The target was Trafficking protein particle complex subunit 2-like protein from Rhabditomorpha.

Target sequence: MLGVVGFFIYAKENSRLFDSVNPRYAQQLLEIEMFTFCSLDIVDEKSTKASEMFLGQLYNDQKWRSFGYITNTGVRMILVLDATSAASLKDQEIRLIFKRFHGHYCNTISNPFYEIGTPMQSKWLDEGINDLYSISE

Starting nanobody, numbered sequentially along the chain: QVKLEESGGGLVQAGRSLRLSCAASEHTWNAPFLGWFRQAPGKERESVAVISTSNDRTSYADSVKGRFTISRDNAKKTLYLQMNSLKPEDTAVYYCAAFDLRTKEWSSWGQGTQVTVSS

Predicted starting complex, target first:
């Protein structure tokens, strides 16, 4: 069973574009925010040496592990998993999750009424992450 | 210089209120999270309330939810803890702290301010 904690998208200047936290973790929102902030701090370090958009693991503690993805335009995506699920998944599986959500991001920014760099309201992102949460239950 | 400075503690009767203040330097004020912690005699320091400086989202320990409110005044660079309906178990030294992203730990601890709640 896949324990997905949340999924987050940030602009290259680290402003928030999208965040979703699995309702199972609703009582830990600020702790998750702190964890993702620590994760985001690591993206720049890893991206300077990266040969691909998938950055691998960013940050971990006893409860959670985060994985990163950076687009050619500098948009940062962070997936947070519980530690058990993170240990059981292969990198290829995590890459596929990021590729799917990168596609949803692209569909969202293709809307001519969307203002690039602003917070997103995206049916594709919402439905995609909610499907992922349903699988993890 | 980089430390936070707590004030406002004292002796107070159960059921009453008290407001703590935490003065911050400009550098410490720019931390991504600020928080209040407490340590009772013989116990480990525990988190009481935390606030995100980017969006003012807050988190509270279960034992203080509904009674305590964390807030901040950006112009004064001051963090507050409003403590209502105080109980004897709230007796502790209260500390404020700032989250240090480089170390990923709470830091800039002050000397603390004693809060004593009599029954």
């Amino acid at each position: 069973m896949l324990g997905v904690v949340g999924f987050f998208i940030y602009a290259k200047e680290n402003s928030r574009l999208f965040d979703s936290v699995n309702p199972r973790y609703a009582q830990q929102l600020l702790e998750i925010e702190m964890f993702t902030f620590c994760s985001l701090d690591i993206v720049d370090e890893k991206s300077t040496k990266a040969s691909e958009m998938f950055l691998g693991q960013l940050y971990n503690d006893q409860k959670w592990r985060s994985f990163g993805y950076i687009t050619n335009t500098g948009v940062r995506m962070i997936l947070v998993l519980d530690a058990t699920s993170a240990a059981s998944l292969k990198d290829q599986e995590i890459r596929l999750i990021f590729k799917r959500f990168h596609g949803h991001y692209c569909n969202t920014i293709s809307n001519p009424f969307y203002e690039i760099g602003t917070p997103m309201q995206s049916k594709w992102l919402d439905e995609g992450i909610n499907d992922l949460y349903s699988i993890s239950e | 210089q980089v430390k936070l400075e707590e004030s406002g503690g004292g002796l107070v009767q159960a059921g009453r209120s008290l407001r703590l203040s935490c003065a911050a330097s400009e550098h410490t004020w720019n931390a991504p999270f600020l928080g209040w912690f407490r340590q009772a005699p013989g116990k480990e320091r525990e988190s009481v309330a935390v606030i995100s400086t980017s969006n003012d989202r807050t988190s509270y320990a279960d034992s203080v939810k509904g009674r305590f409110t964390i807030s901040r005044d950006n112009a004064k660079k001051t963090l507050y803890l409003q403590m209502n309906s105080l109980k004897p178990e709230d007796t502790a030294v209260y500390y404020c702290a700032a989250f240090d992203l480089r170390t990923k730990e709470w830091s800039s601890w002050g000397q603390g301010t004693q809060v004593t709640v009599s029954s």

All structures and all effects on binding were inferred by computation, and none was measured.

In terms of predicted binding, V50P was an improvement over the starting design, which served as the initial reference. Valine and proline at this CDR2 position both lay against target L30. The contacts therefore did not explain the gain, although the compact proline ring may have fitted the leucine better. P50 was carried forward.

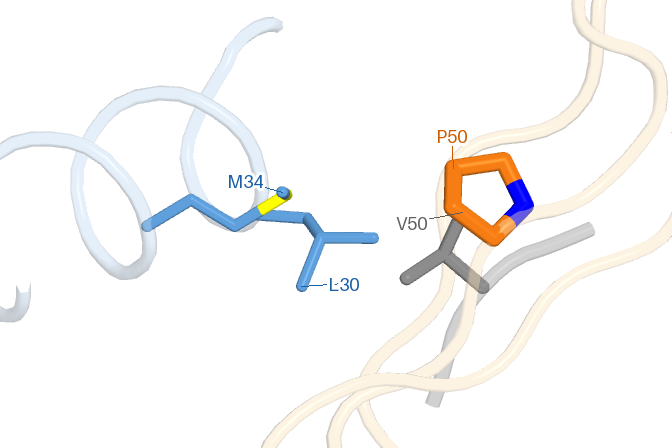
V50P beside target L30 and M34, with the old side chain in gray, the new one in orange and target residues in blue. Dashes in these pictures mark polar contacts in a single prediction; the description keeps to bonds found in a majority of the models.

The predicted effect of F33R/N55Y was much weaker binding, and the mutant could not be placed reliably on the target. In the reference, binder F33 in CDR1 spanned target L30, E33, M34 and F37, while N55 in CDR2 hydrogen-bonded to target E33. Putting a charge on this largely nonpolar helical surface was a plausible cause, but the tyrosine may have contributed. Neither change was kept.

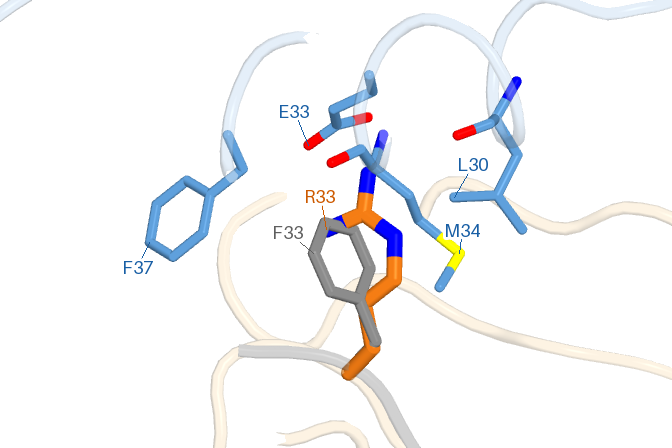
F33R, with the mutant superimposed on the reference pose, near target L30, E33, M34 and F37.

T58Y/K104Y was predicted to make the nanobody a far poorer binder than the reference, again leaving its position uncertain. T58 in CDR2 had only grazed target L30, whereas K104 in CDR3 had rested against target C38, I42 and Y59 and formed a salt bridge with D41. Tyrosine could not supply that charge pairing, which made K104Y the likelier cause, though it was not tested alone. The reference was retained.

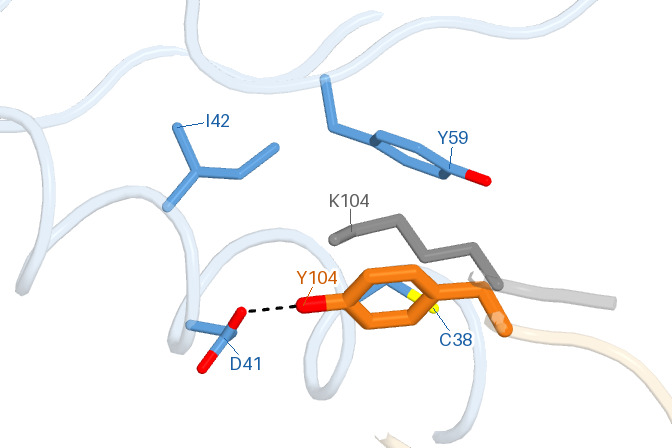
K104Y with target C38, D41, I42 and Y59.

For predicted binding, S54E/T103L was a step forward. S54 in CDR2 had made only marginal contact with target E33. The longer, acidic E54 formed a salt bridge with R16 in a target loop, while also lying near the like charge of E33. Neither threonine nor leucine at CDR3 position 103 engaged the target consistently. The new salt bridge was thus the more evident explanation, although the changes were not separated. Both entered the reference.

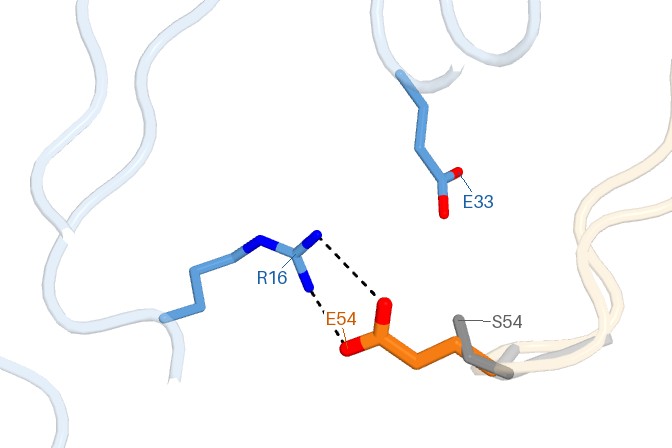
S54E with target R16 and E33.

With P32E/N55T, binding was expected to be neither stronger nor weaker. Glutamate at CDR1 position 32 leaned on target F37 as proline had, and T55 preserved the hydrogen bond to target E33 while also resting against it. Binder R57 gained a salt bridge with target D19 but approached the positive charge of R16. The main contacts survived and the new ones may have offset each other. The reference stayed as it was.

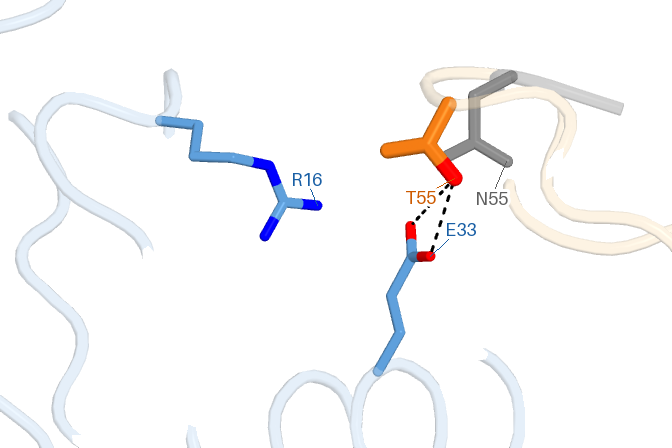
N55T with target R16 and E33.

As modelled, S52V/E54D left the binder greatly inferior to the reference, and no dependable binding arrangement emerged. Both changes affected polar contacts of CDR2. Valine lacked the hydroxyl with which S52 could hydrogen-bond to target E33, and aspartate, one methylene shorter than E54, may have fallen short of target R16. Since the earlier designs had managed without an acid at 54, the loss of S52 was the stronger suspect. The pair was discarded.

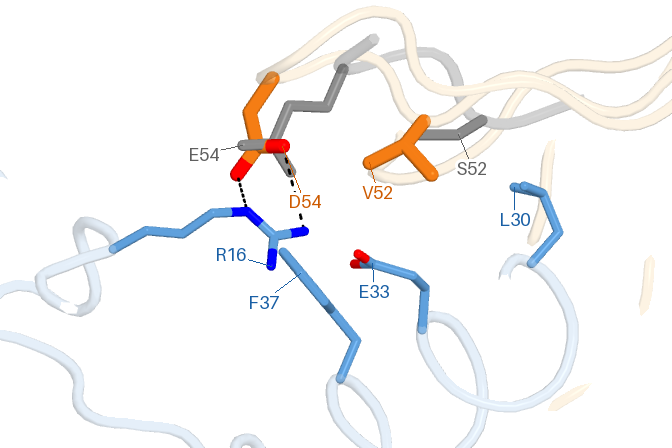
S52V/E54D with target R16, L30, E33 and F37.

In terms of modelled binding, N55L/R57Y was neither a gain nor a loss. L55 gave up the hydrogen bond to target E33 and instead lay against both E33 and R16. Y57, also in CDR2, kept the arginine's contacts with target L29 and L30 and replaced its salt bridge to E33 with packing. Binder E54 settled against target R16 and no longer sat close to E33. Added packing and reduced repulsion may have compensated for the lost polar bonds. The mutant was not adopted.

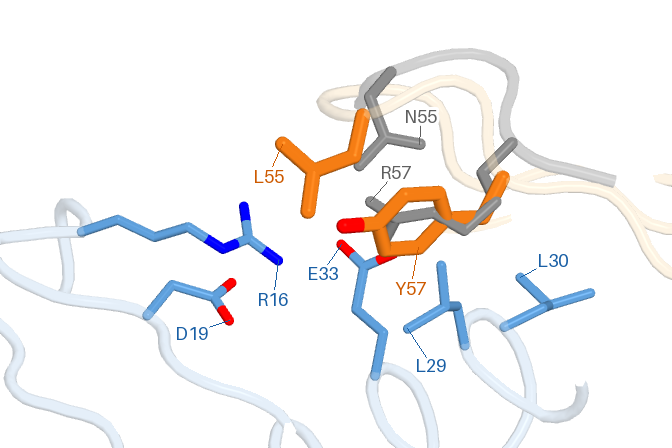
N55L/R57Y with target R16, D19, L29, L30 and E33.

The expected effect of S52F/F99V was a large loss of binding, with no well-defined complex predicted. S52F put a bulky ring where a small side chain had hydrogen-bonded to target E33. F99V shrank a CDR3 residue that had covered target M34 and C38. Crowding at one site or a gap at the other could have been responsible, although this second large loss involving S52 was consistent with a need for serine. The reference was unchanged.

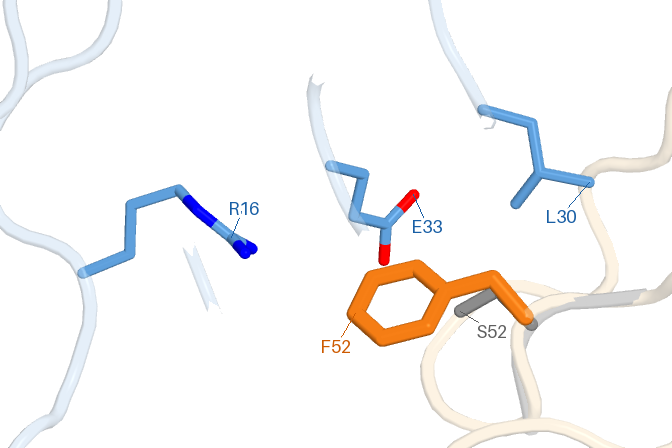
S52F, with the mutant overlaid on the reference pose, near target R16, L30 and E33.

N55L/L101V was predicted to make the binder superior to the reference. L55 exchanged the hydrogen bond to target E33 for contact with R16, whose long aliphatic stem can suit a leucine. Binder E54 also pressed against R16 and escaped the nearby charge of E33, and R57 gained a salt bridge with target D19. In CDR3, V101 kept the leucine's contacts with target F37 and D41 but not C38, and K104 lost touch with target I42. A better seating of CDR2 may have outweighed these losses, or the smaller valine may itself have fitted better. Both changes were carried forward.

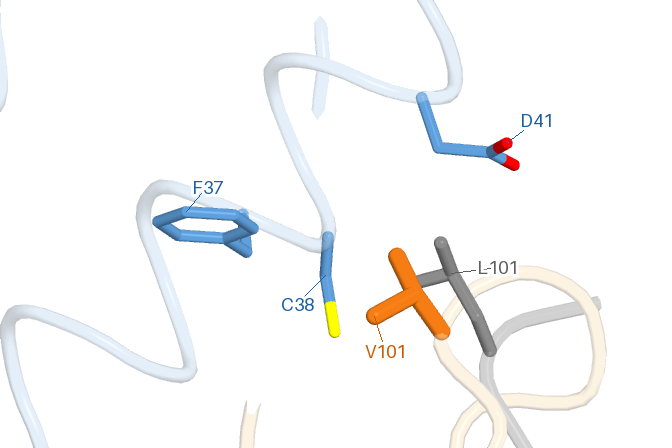
L101V with target F37, C38 and D41.

For predicted binding, P32F/L55F was a step backward. F32 contacted target F37 just as proline had, gaining no new partner. F55 touched target E33 as well as R16, and binder E54 was again close to the like charge of E33. The larger ring at 55 may have disturbed the arrangement around R16, although an effect of F32 on CDR1 could not be excluded. Neither change was retained.

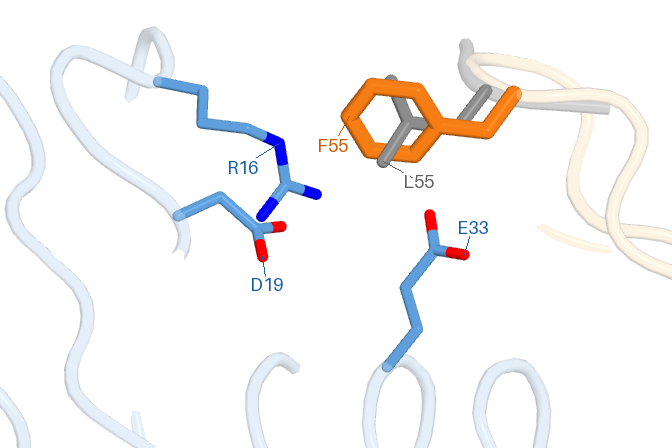
L55F with target R16, D19 and E33.

A31L was expected to leave binding about as strong as before. Neither alanine nor leucine at this CDR1 position made lasting contact with the target, so the added nonpolar surface apparently had nothing to bury against. The reference kept A31.

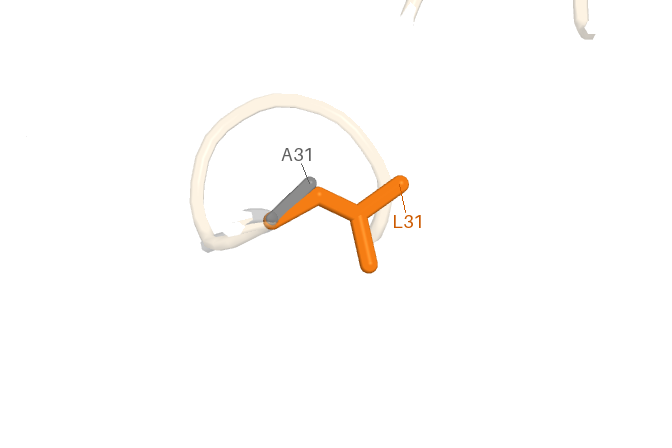
A31L, with no target residue near enough to be shown.

As computed, L55I/R57D made the binder far inferior to the reference. R57, despite its proximity to target R16, had formed salt bridges with D19 and E33 and lain across L29 and L30. D57 lost all of these and set a negative charge beside target E33. I55 touched E33 instead of R16, while binder E54 lost its packing against R16 and also neared E33. Binder K104 regained contact with target I42. Two acids facing a target glutamate, together with the lost packing, offered a reasonable explanation. The mutant was set aside.

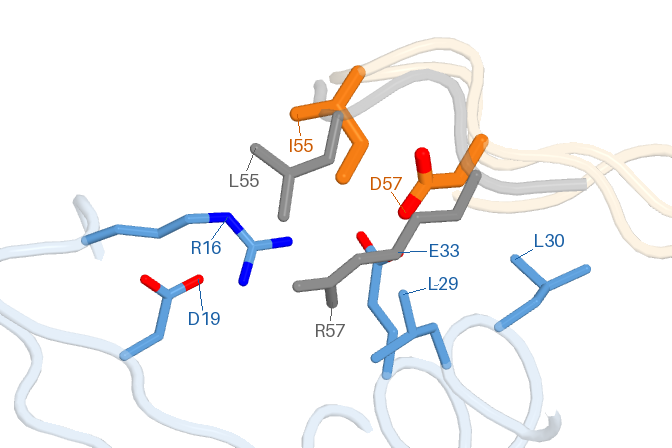
L55I/R57D with target R16, D19, L29, L30 and E33.

In terms of computed binding, F33L/I51V was a decline from the reference. Binder L33 still reached target L30, M34 and F37, but no longer E33. CDR2 position 51 only brushed target L30 with either side chain, and R102 in CDR3 picked up packing against target D41. Leucine probably covered the helix less fully than the aromatic ring, though I51V may also have altered the support of CDR2. The reference was kept.

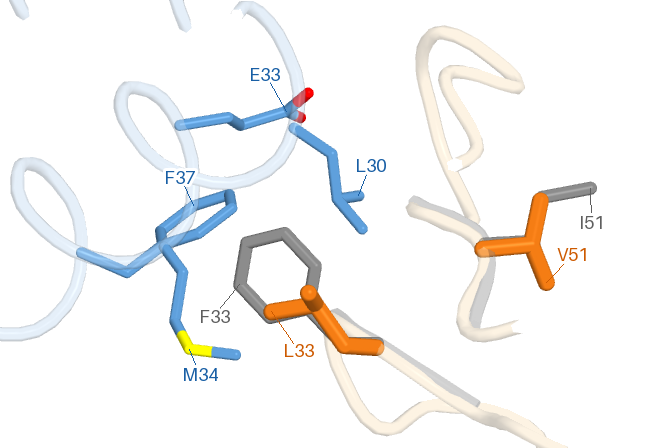
F33L/I51V with target L30, E33, M34 and F37.

The predicted effect of V101F was that binding became much weaker. F101 retained the valine's contacts with target F37 and D41 and added C38, the same partners that leucine had once had. The contacts alone thus did not account for the loss. Because both valine and leucine had been accommodated, the rigid ring was probably too large for this site. V101 remained in place.

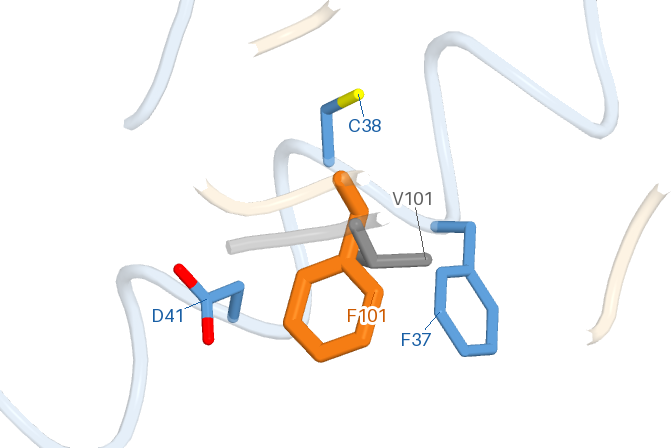
V101F with target F37, C38 and D41.

R57K/K104V was expected to leave the binder much worse than the reference, and its placement on the target was unresolved. Lysine kept the charge at 57 but lacked the broad guanidinium group suited to bridging target D19 and E33 together. Valine at 104 could not pair with target D41 and was probably too short to reach both C38 and Y59. Either could have mattered, but tyrosine had been tolerated at 57, whereas both mutants lacking K104 fared very poorly. Neither change was adopted.

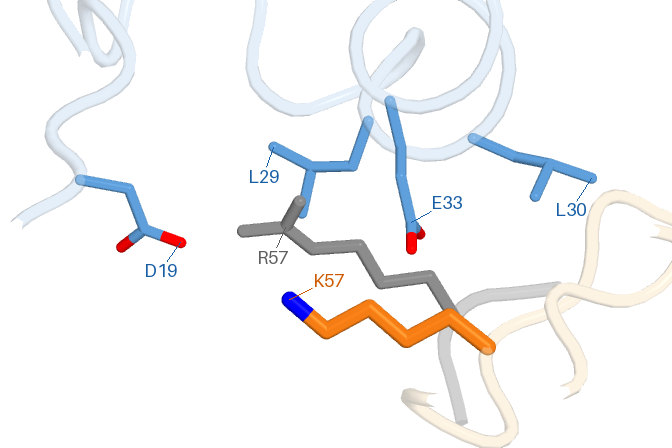
R57K with target D19, L29, L30 and E33.

The best design overall was therefore the N55L/L101V mutant, which carried V50P/S54E/N55L/L101V/T103L relative to the start. It was predicted to bind far better than the starting nanobody, and its interface was modelled with confidence.

Final sequence: QVKLEESGGGLVQAGRSLRLSCAASEHTWNAPFLGWFRQAPGKERESVAPISTELDRTSYADSVKGRFTISRDNAKKTLYLQMNSLKPEDTAVYYCAAFDVRLKEWSSWGQGTQVTVSS

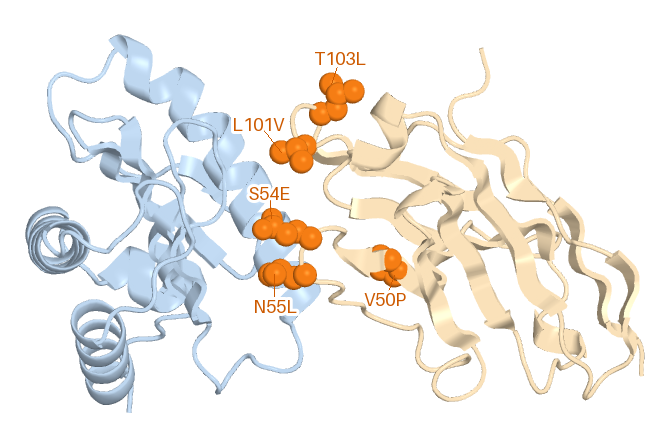
The final complex, with the target in pale blue, the binder in pale orange and side chains differing from the start as orange spheres.

The predictions favored nonpolar coverage of the target's helical surface at L30, M34, F37 and C38. The binder supplied this with aromatic F33, F99 and W106, prolines at 32 and 50, and a small aliphatic residue at 101. Around that core, they favored polar partners matched to the target's charges: binder S52 and R57 for target E33, R57 also for D19, S59 for E31, and R102 and K104 for D41. Target R16 was best served by glutamate at binder position 54 with leucine beside it at 55.

The predictions argued most directly against phenylalanine at 101, and extra bulk at binder position 31 brought no benefit. On the weaker evidence of paired changes, they also disfavored replacing F33, S52 or K104, shrinking F99, and placing an acid at 57 next to target E33.